We begin with an 89-residue minibinder modelled against a pyridoxamine 5'-phosphate oxidase family protein. It rests on the target through a loop and its third helix, with a little support from the fourth.

Here is the target: MTEYEPPRSREQRKQDVLDRLRQDEDAWVATASPDGVPTLVPLSFLWEDETGTLVMATRRTNPTAVNVTPHGLIRVTVGHTRDVVLIEGEARIVEAADLPTATRDAFAAKLRGWSPRGPRWVFLRITPRTVRAWREENELADRDLMHTGTWLV

And here is the starting design: MVDREELRRMARRAARVLERRGVDPGLVDYIFEEEPDPDSSGRIFRALDNSAFDLASAYLDYLEDRDPADFDRFLELIDALEEALEAAQ

Backbone model:
């Protein structure tokens, strides 16, 4: 019989998720074409506490940016598969000129000075709609932390 | 339109410049492939300092549209970085 640590409360899981989003620099990002062809790639990101959004950068011609343009559908995961953080969200393309200066400065500060620029670079602003977090099977109960863009805790 | 051999020759010059600046050889080889994987570029470009980022971006800009102006910008960046490396000797 496997013994796990006691399950975290939803409140603790929310805090752990926010800490990971603040600390981790990269996330796996999944999108799909209109024909259902998946793309799964790692992207560097900023979690912006003030807006509750993730900010990522990519070239506008890359499949991730192309795939989100018609509908904004995106999935994001951070961390290890035995410490799951699964985010379903809506992405908007943001031109570099339209990204607030404070957001751009925070992005560069988190990502070691990286400041993508030029007309072919865009940002994705991702608003989470669902967030689920769990470690082992004893945490499958209460795994839902956000529904329809609202934190449940 | 730039012919394929000239593009390869200039890409090799750009690759040597980035290697002399200390960029990992595997990353350099990846960046200057004739058909680089487009969707990994954001994370890969994060690994570059700003001037290396500009050079790599100019190469990809040309590959995407084949506009001679983008190739000219690529060449200008190669020249500028070669001069900076020589001045630092």
């Amino acid at each position: 019989m496997t013994e796990y640590e006691p399950p975290r409360s939803r409140e603790q899981r929310k805090q752990d998720v926010l800490d990971r989003l603040r600390q981790d620099e990269d996330a796996w990002v999944a999108t799909a074409s209109p024909d259902g062809v998946p793309t799964l790639v790692p992207l560097s990101f900023l979690w912006e506490d003030e807006t509750g959004t993730l900010v990522m950068a990519t070239r506008r011609t890359n499949p991730t940016a192309v795939n989100v343009t018609p509908h904004g559908l995106i999935r994001v995961t951070v961390g290890h598969t035995r410490d799951v953080v699964l985010i379903e969200g809506e992405a908007r393309i943001v031109e570099a000129a339209d990204l607030p200066t404070a957001t751009r400065d925070a992005f560069a500060a988190k990502l070691r000075g990286w400041s993508p620029r030029g007309p072919r670079w865009v940002f994705l602003r991702i608003t989470p709609r669902t967030v689920r977090a769990w470690r082992e099977e004893n945490e499958l109960a209460d795994r839902d932390l956000m529904h329809t863009g609202t934190w449940l805790v | 339109m730039v012919d394929r051999e000239e593009l390869r020759r200039m890409a090799r010059r750009a690759a040597r410049v980035l290697e002399r600046r200390g960029v990992d050889p595997g990353l350099v080889d990846y960046i200057f492939e004739e058909e680089p994987d487009p969707d990994s570029s954001g994370r890969i470009f994060r690994a570059l300092d700003n001037s290396a980022f500009d050079l790599a971006s100019a190469y990809l800009d040309y590959l995407e549209d084949r506009d001679p102006a983008d190739f000219d910008r690529f060449l200008e960046l190669i020249d500028a970085l070669e001069e900076a490396l020589e001045a630092a000797q």

All the structures and outcomes we discuss are computed predictions, and none comes from an experiment.

The binder's loop lies near the target's acidic E25 and D26 and its strand from V41 to S44. The binder's F45 and F53 meet a hydrophobic patch around target W114 and W121, while its acidic side chains face target R59, R117 and R120. Each step edits the best design so far, which we call the reference.

## Step 1: N50D+E64M

Both edits fall in helix 3, where N50 hydrogen-bonds to target R117, and E64 engages target R59 through a salt bridge and T61 through a hydrogen bond. Predicted affinity decreases, and the binder has no reliable placement. Losing the salt bridge may matter, but this step cannot separate the edits.

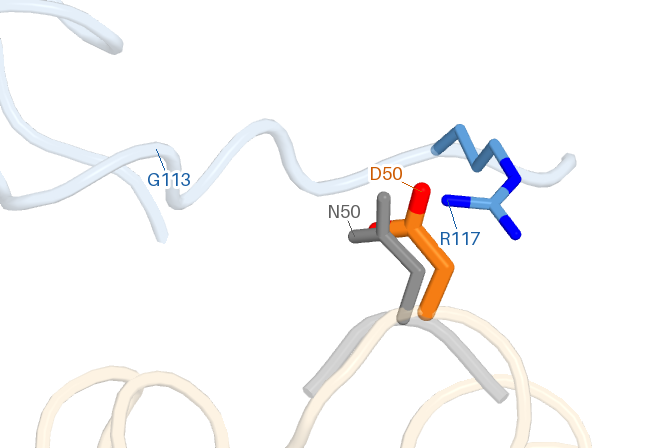
N50D is shown near target G113 and R117, with the old side chain gray, the new one orange and target residues blue. Here and below, any dashes link polar atoms that lie close in one sampled model; the text follows the consensus of the predictions, so the two can differ.

## Step 2: F45H

In the loop, F45 leans against target W121. With histidine there, predicted affinity decreases sharply, and the binding arrangement becomes uncertain. A smaller, more polar ring is probably a poor partner for tryptophan here.

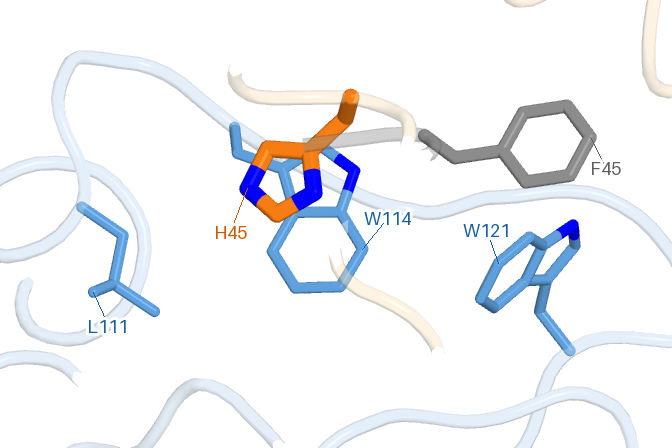
F45H is laid onto the earlier design's pose, beside target L111, W114 and W121.

## Step 3: E64D

Now we shorten the acid that reaches target R59 and T61. The edit is predicted to be harmless, with no clear gain, so the reference stays. Aspartate gives up packing against T61 but keeps the salt bridge and hydrogen bond, which seem sufficient in this design.

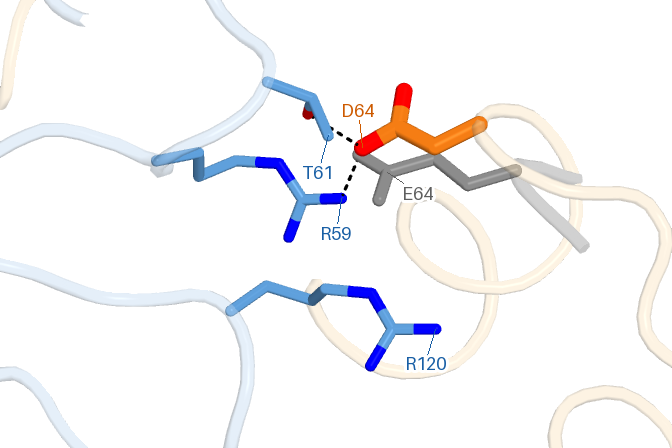
E64D appears with target R59, T61 and R120.

## Step 4: S57L

S57, in helix 3, only grazes target R59 and W121. Leucine is predicted to be harmful. There is no dependable pose to inspect, but the space may be too tight for a bulky side chain.

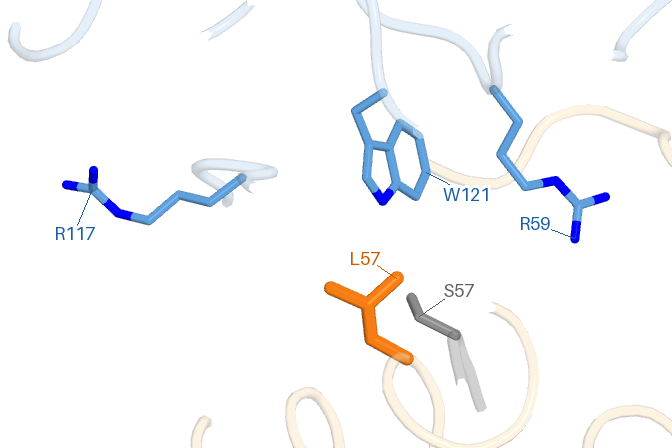
S57L is drawn among target R59, R117 and W121.

## Step 5: F45Y

This edit adds a hydroxyl to the loop ring resting on target W121. Predicted affinity increases, and F45Y enters the reference. Tyrosine touches both W114 and W121 of the target, suggesting that it covers the patch more fully while preserving the large aromatic face.

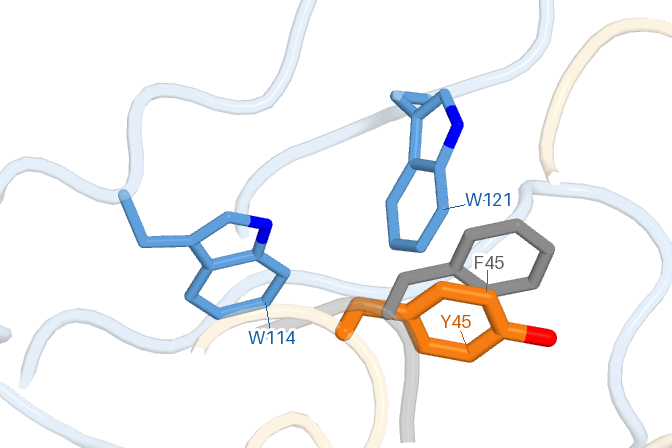
F45Y sits beside target W114 and W121.

## Step 6: N50D

N50, now resting against target R117, becomes aspartate in a single edit. Predicted affinity is essentially unchanged, and we keep asparagine. The aspartate adds a salt bridge and a backbone hydrogen bond to R117, perhaps offset by the cost of shedding water. Suspicion for step 1 shifts toward E64M, although the reference has since changed.

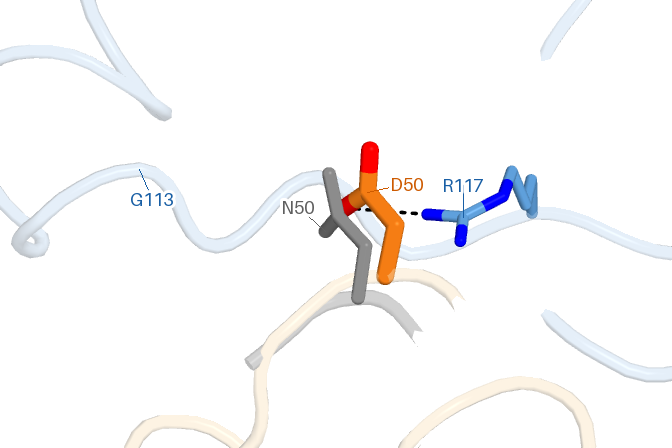
N50D is seen with target G113 and R117.

## Step 7: D61P

D61, in helix 3, forms salt bridges with target R59 and R120. Replacing it with proline is predicted to be very harmful, and no trustworthy pose emerges. Proline removes the charge and tends to disrupt helices, so either effect could be responsible.

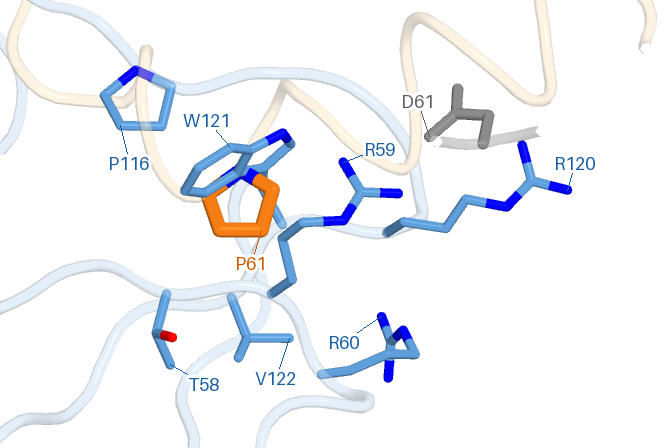
D61P is overlaid on the earlier design's pose, near target residues including R59, R120 and W121.

## Step 8: D54E+S57L

In the reference's third helix, D54 pairs with target R117, and S57 now hydrogen-bonds to target R59 and W121. When both change, predicted affinity decreases steeply, leaving the pose unresolved. Leucine cannot make those side-chain bonds and was already unfavorable alone; the share due to D54E is unknown.

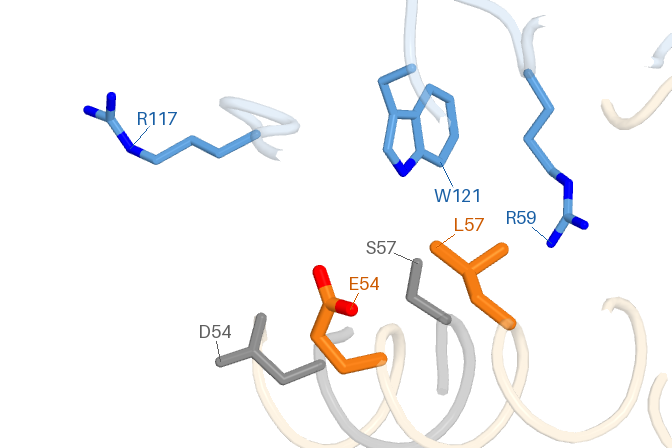
D54E+S57L is shown with target R59, R117 and W121.

## Step 9: R43E+F53M

The loop's R43 forms a salt bridge with target D26, while F53 in helix 3 nestles against target W114, P116 and W121. Together, these edits are predicted to be strongly harmful, and the binder cannot be placed with confidence. Repulsion from D26 and loss of the aromatic ring are both plausible causes.

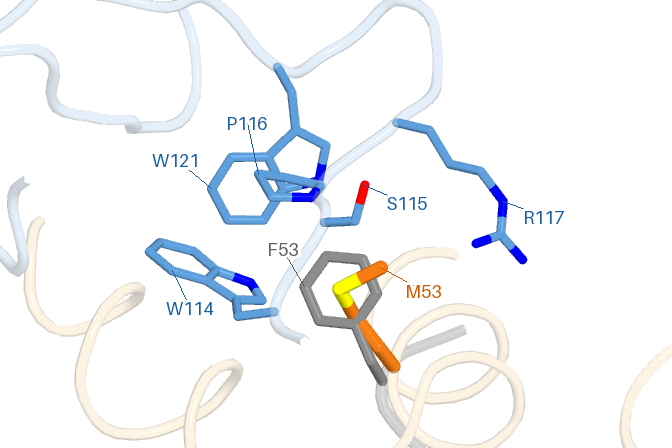
F53M is drawn against target residues including W114, P116 and W121.

## Step 10: D39E+D65S

D39 in the loop touches target V41, and D65 in helix 3 pairs with target R120. This combination is predicted to be helpful, and both edits carry forward.

E39 now also reaches target N62, P63 and T64, hydrogen-bonding to T64 and its backbone. S65 hardly meets R120, and the binder's P38 and Y45 lose their packing against target P63 and W114, respectively. Glutamate's reach may outweigh these losses, but neither edit is tested alone.

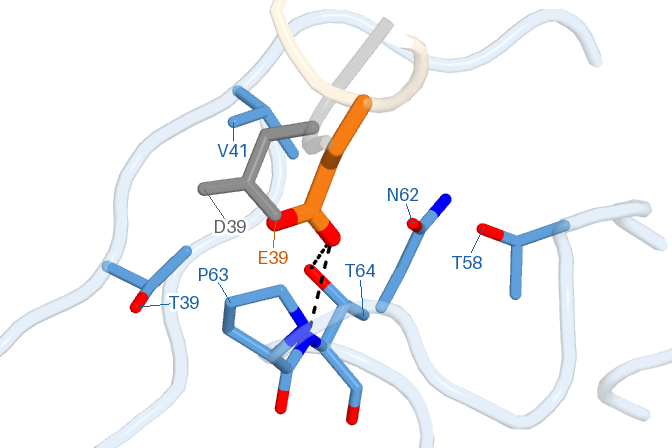
D39E appears among target residues including V41, N62, P63 and T64.

## Step 11: R43Y

Tyrosine replaces the loop arginine that pairs with target D26. Predicted affinity increases substantially, giving us a new reference.

The salt bridge is gone, but Y43 lies against target D26, P42 and L43. The surrounding loop adjusts: P38 and S41 gain hydrogen bonds to target N62, and S40 meets target P42, while E39 loses several contacts. A ring that fits along the strand seems to be worth more here than a charge pair.

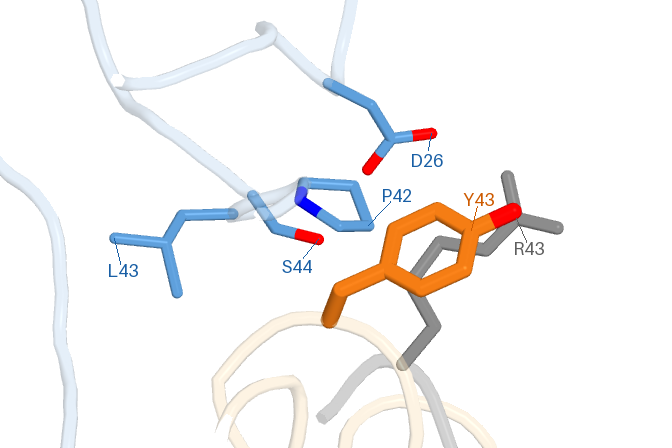
R43Y is shown beside target D26, P42, L43 and S44.

## Step 12: E64D

We shorten E64 in the current reference, where it still contacts target R59 and T61. Predicted affinity decreases, so glutamate stays. As in step 3, aspartate keeps the polar bonds and loses packing against T61. This time, however, the binder's S41 also loses its bond to target N62, and Y45 comes away from target W121. The cost of an edit apparently depends on the rest of the interface.

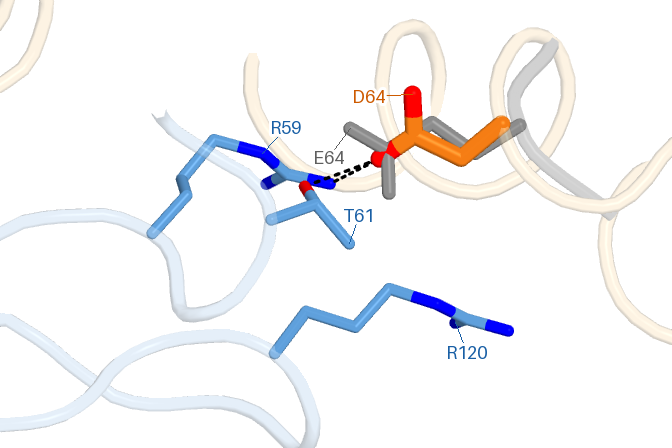
E64D is viewed alongside target R59, T61 and R120.

## Step 13: Y45A+E64Y

These edits replace the loop ring on target W121 and the helix acid that engages target R59 and T61. We see a large decrease in predicted affinity, with no convincing pose. An aromatic contact and a charge are removed together, and we cannot apportion the effect.

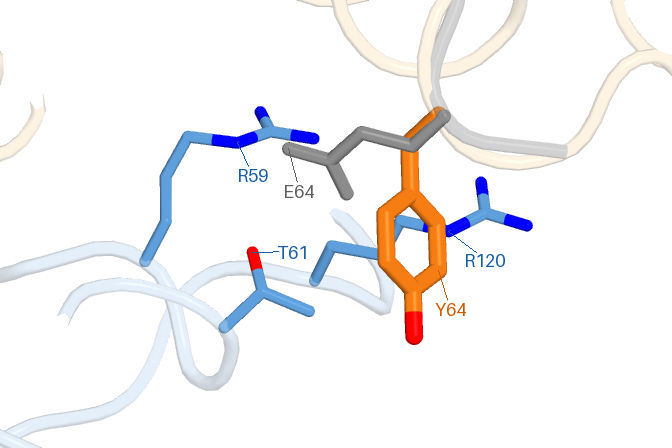
E64Y is placed on the earlier design's pose, with target R59, T61 and R120.

## Step 14: Y43Q

Y43 covers target D26, P42 and L43. Glutamine in its place is predicted to be very harmful. It hydrogen-bonds to D26 and still touches P42, but misses L43, and the binder's S40 and S41 lose contacts. Gains elsewhere do not compensate, which suggests that the ring helps seat the whole loop.

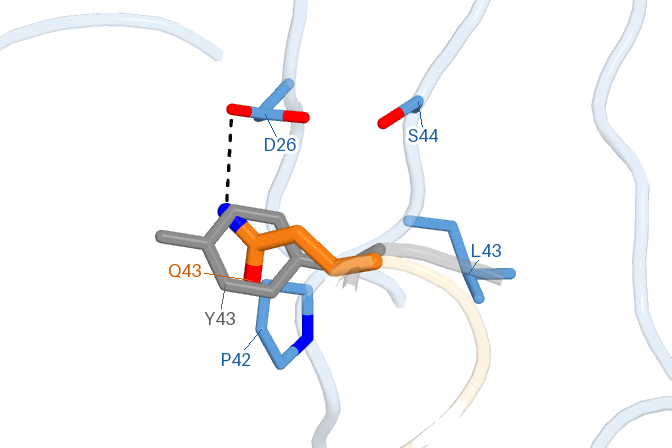
Y43Q is drawn with target D26, P42, L43 and S44.

## Step 15: F53V

From helix 3, F53 spreads across target W114, P116, R117 and W121. Predicted affinity decreases greatly with valine, which only brushes the two tryptophans. The binder's N50 also slips off target R117. Being hydrophobic seems insufficient here without the size to fill the space.

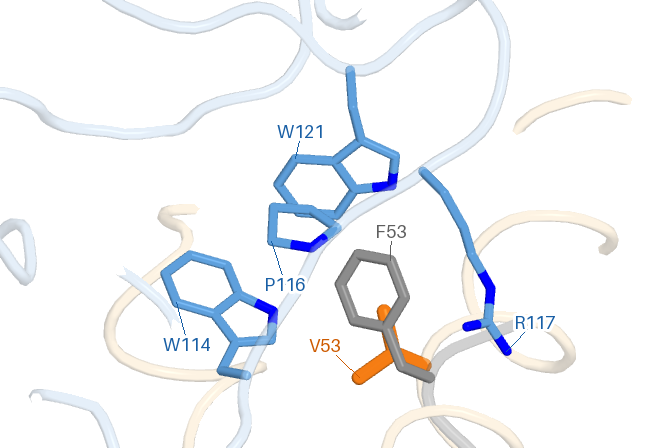
F53V faces target W114, P116, R117 and W121.

## Step 16: D70K

D70, in helix 4, forms a salt bridge with target R120. Reversing its charge is predicted to be highly harmful. Lysine finds no lasting partner, and although the binder's E64 picks up R120, the distant loop loses contacts with target P42, L43 and S44. Repulsion near R120 may shift the binder as a whole.

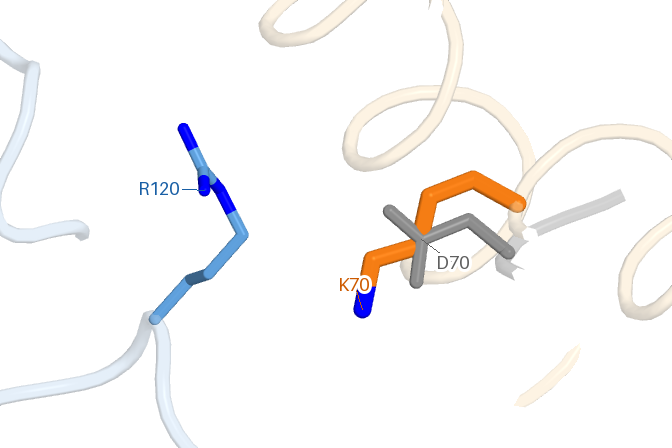
D70K is shown near target R120.

## The final design

The best design overall is the reference from step 11: MVDREELRRMARRAARVLERRGVDPGLVDYIFEEEPDPESSGYIYRALDNSAFDLASAYLDYLESRDPADFDRFLELIDALEEALEAAQ

It carries D39E+R43Y+F45Y+D65S. Its predicted affinity is far higher than that of the start, and its interface is modelled with confidence.

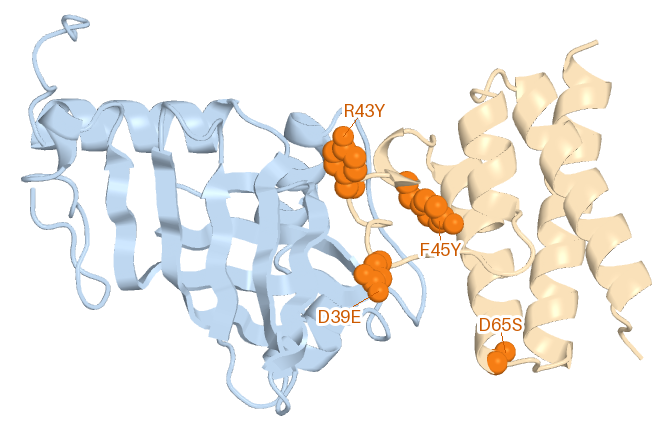
The whole final complex has the target in pale blue and the binder in pale orange, with side chains that differ from the start as orange spheres.

So what does this target want? The predictions favor large aromatic side chains at three binder positions: tyrosine at 43 against target P42 and L43, tyrosine at 45 against target W121, and phenylalanine at 53 across the tryptophan patch. They also favor acids facing the target's arginines. The best design keeps D54, D61, E64 and D70, with the clearest evidence on charge at 70, while the acid at 65 can go, at least alongside D39E. The binder's R46 pairs with target E25 and D26, though no step tests it.

The predictions argue against smaller side chains at the aromatic positions, leucine in place of the small polar S57, proline at 61, lysine at 70 and, in the final design, a shorter acid at 64. An extra salt bridge, as at position 50, need not raise predicted affinity.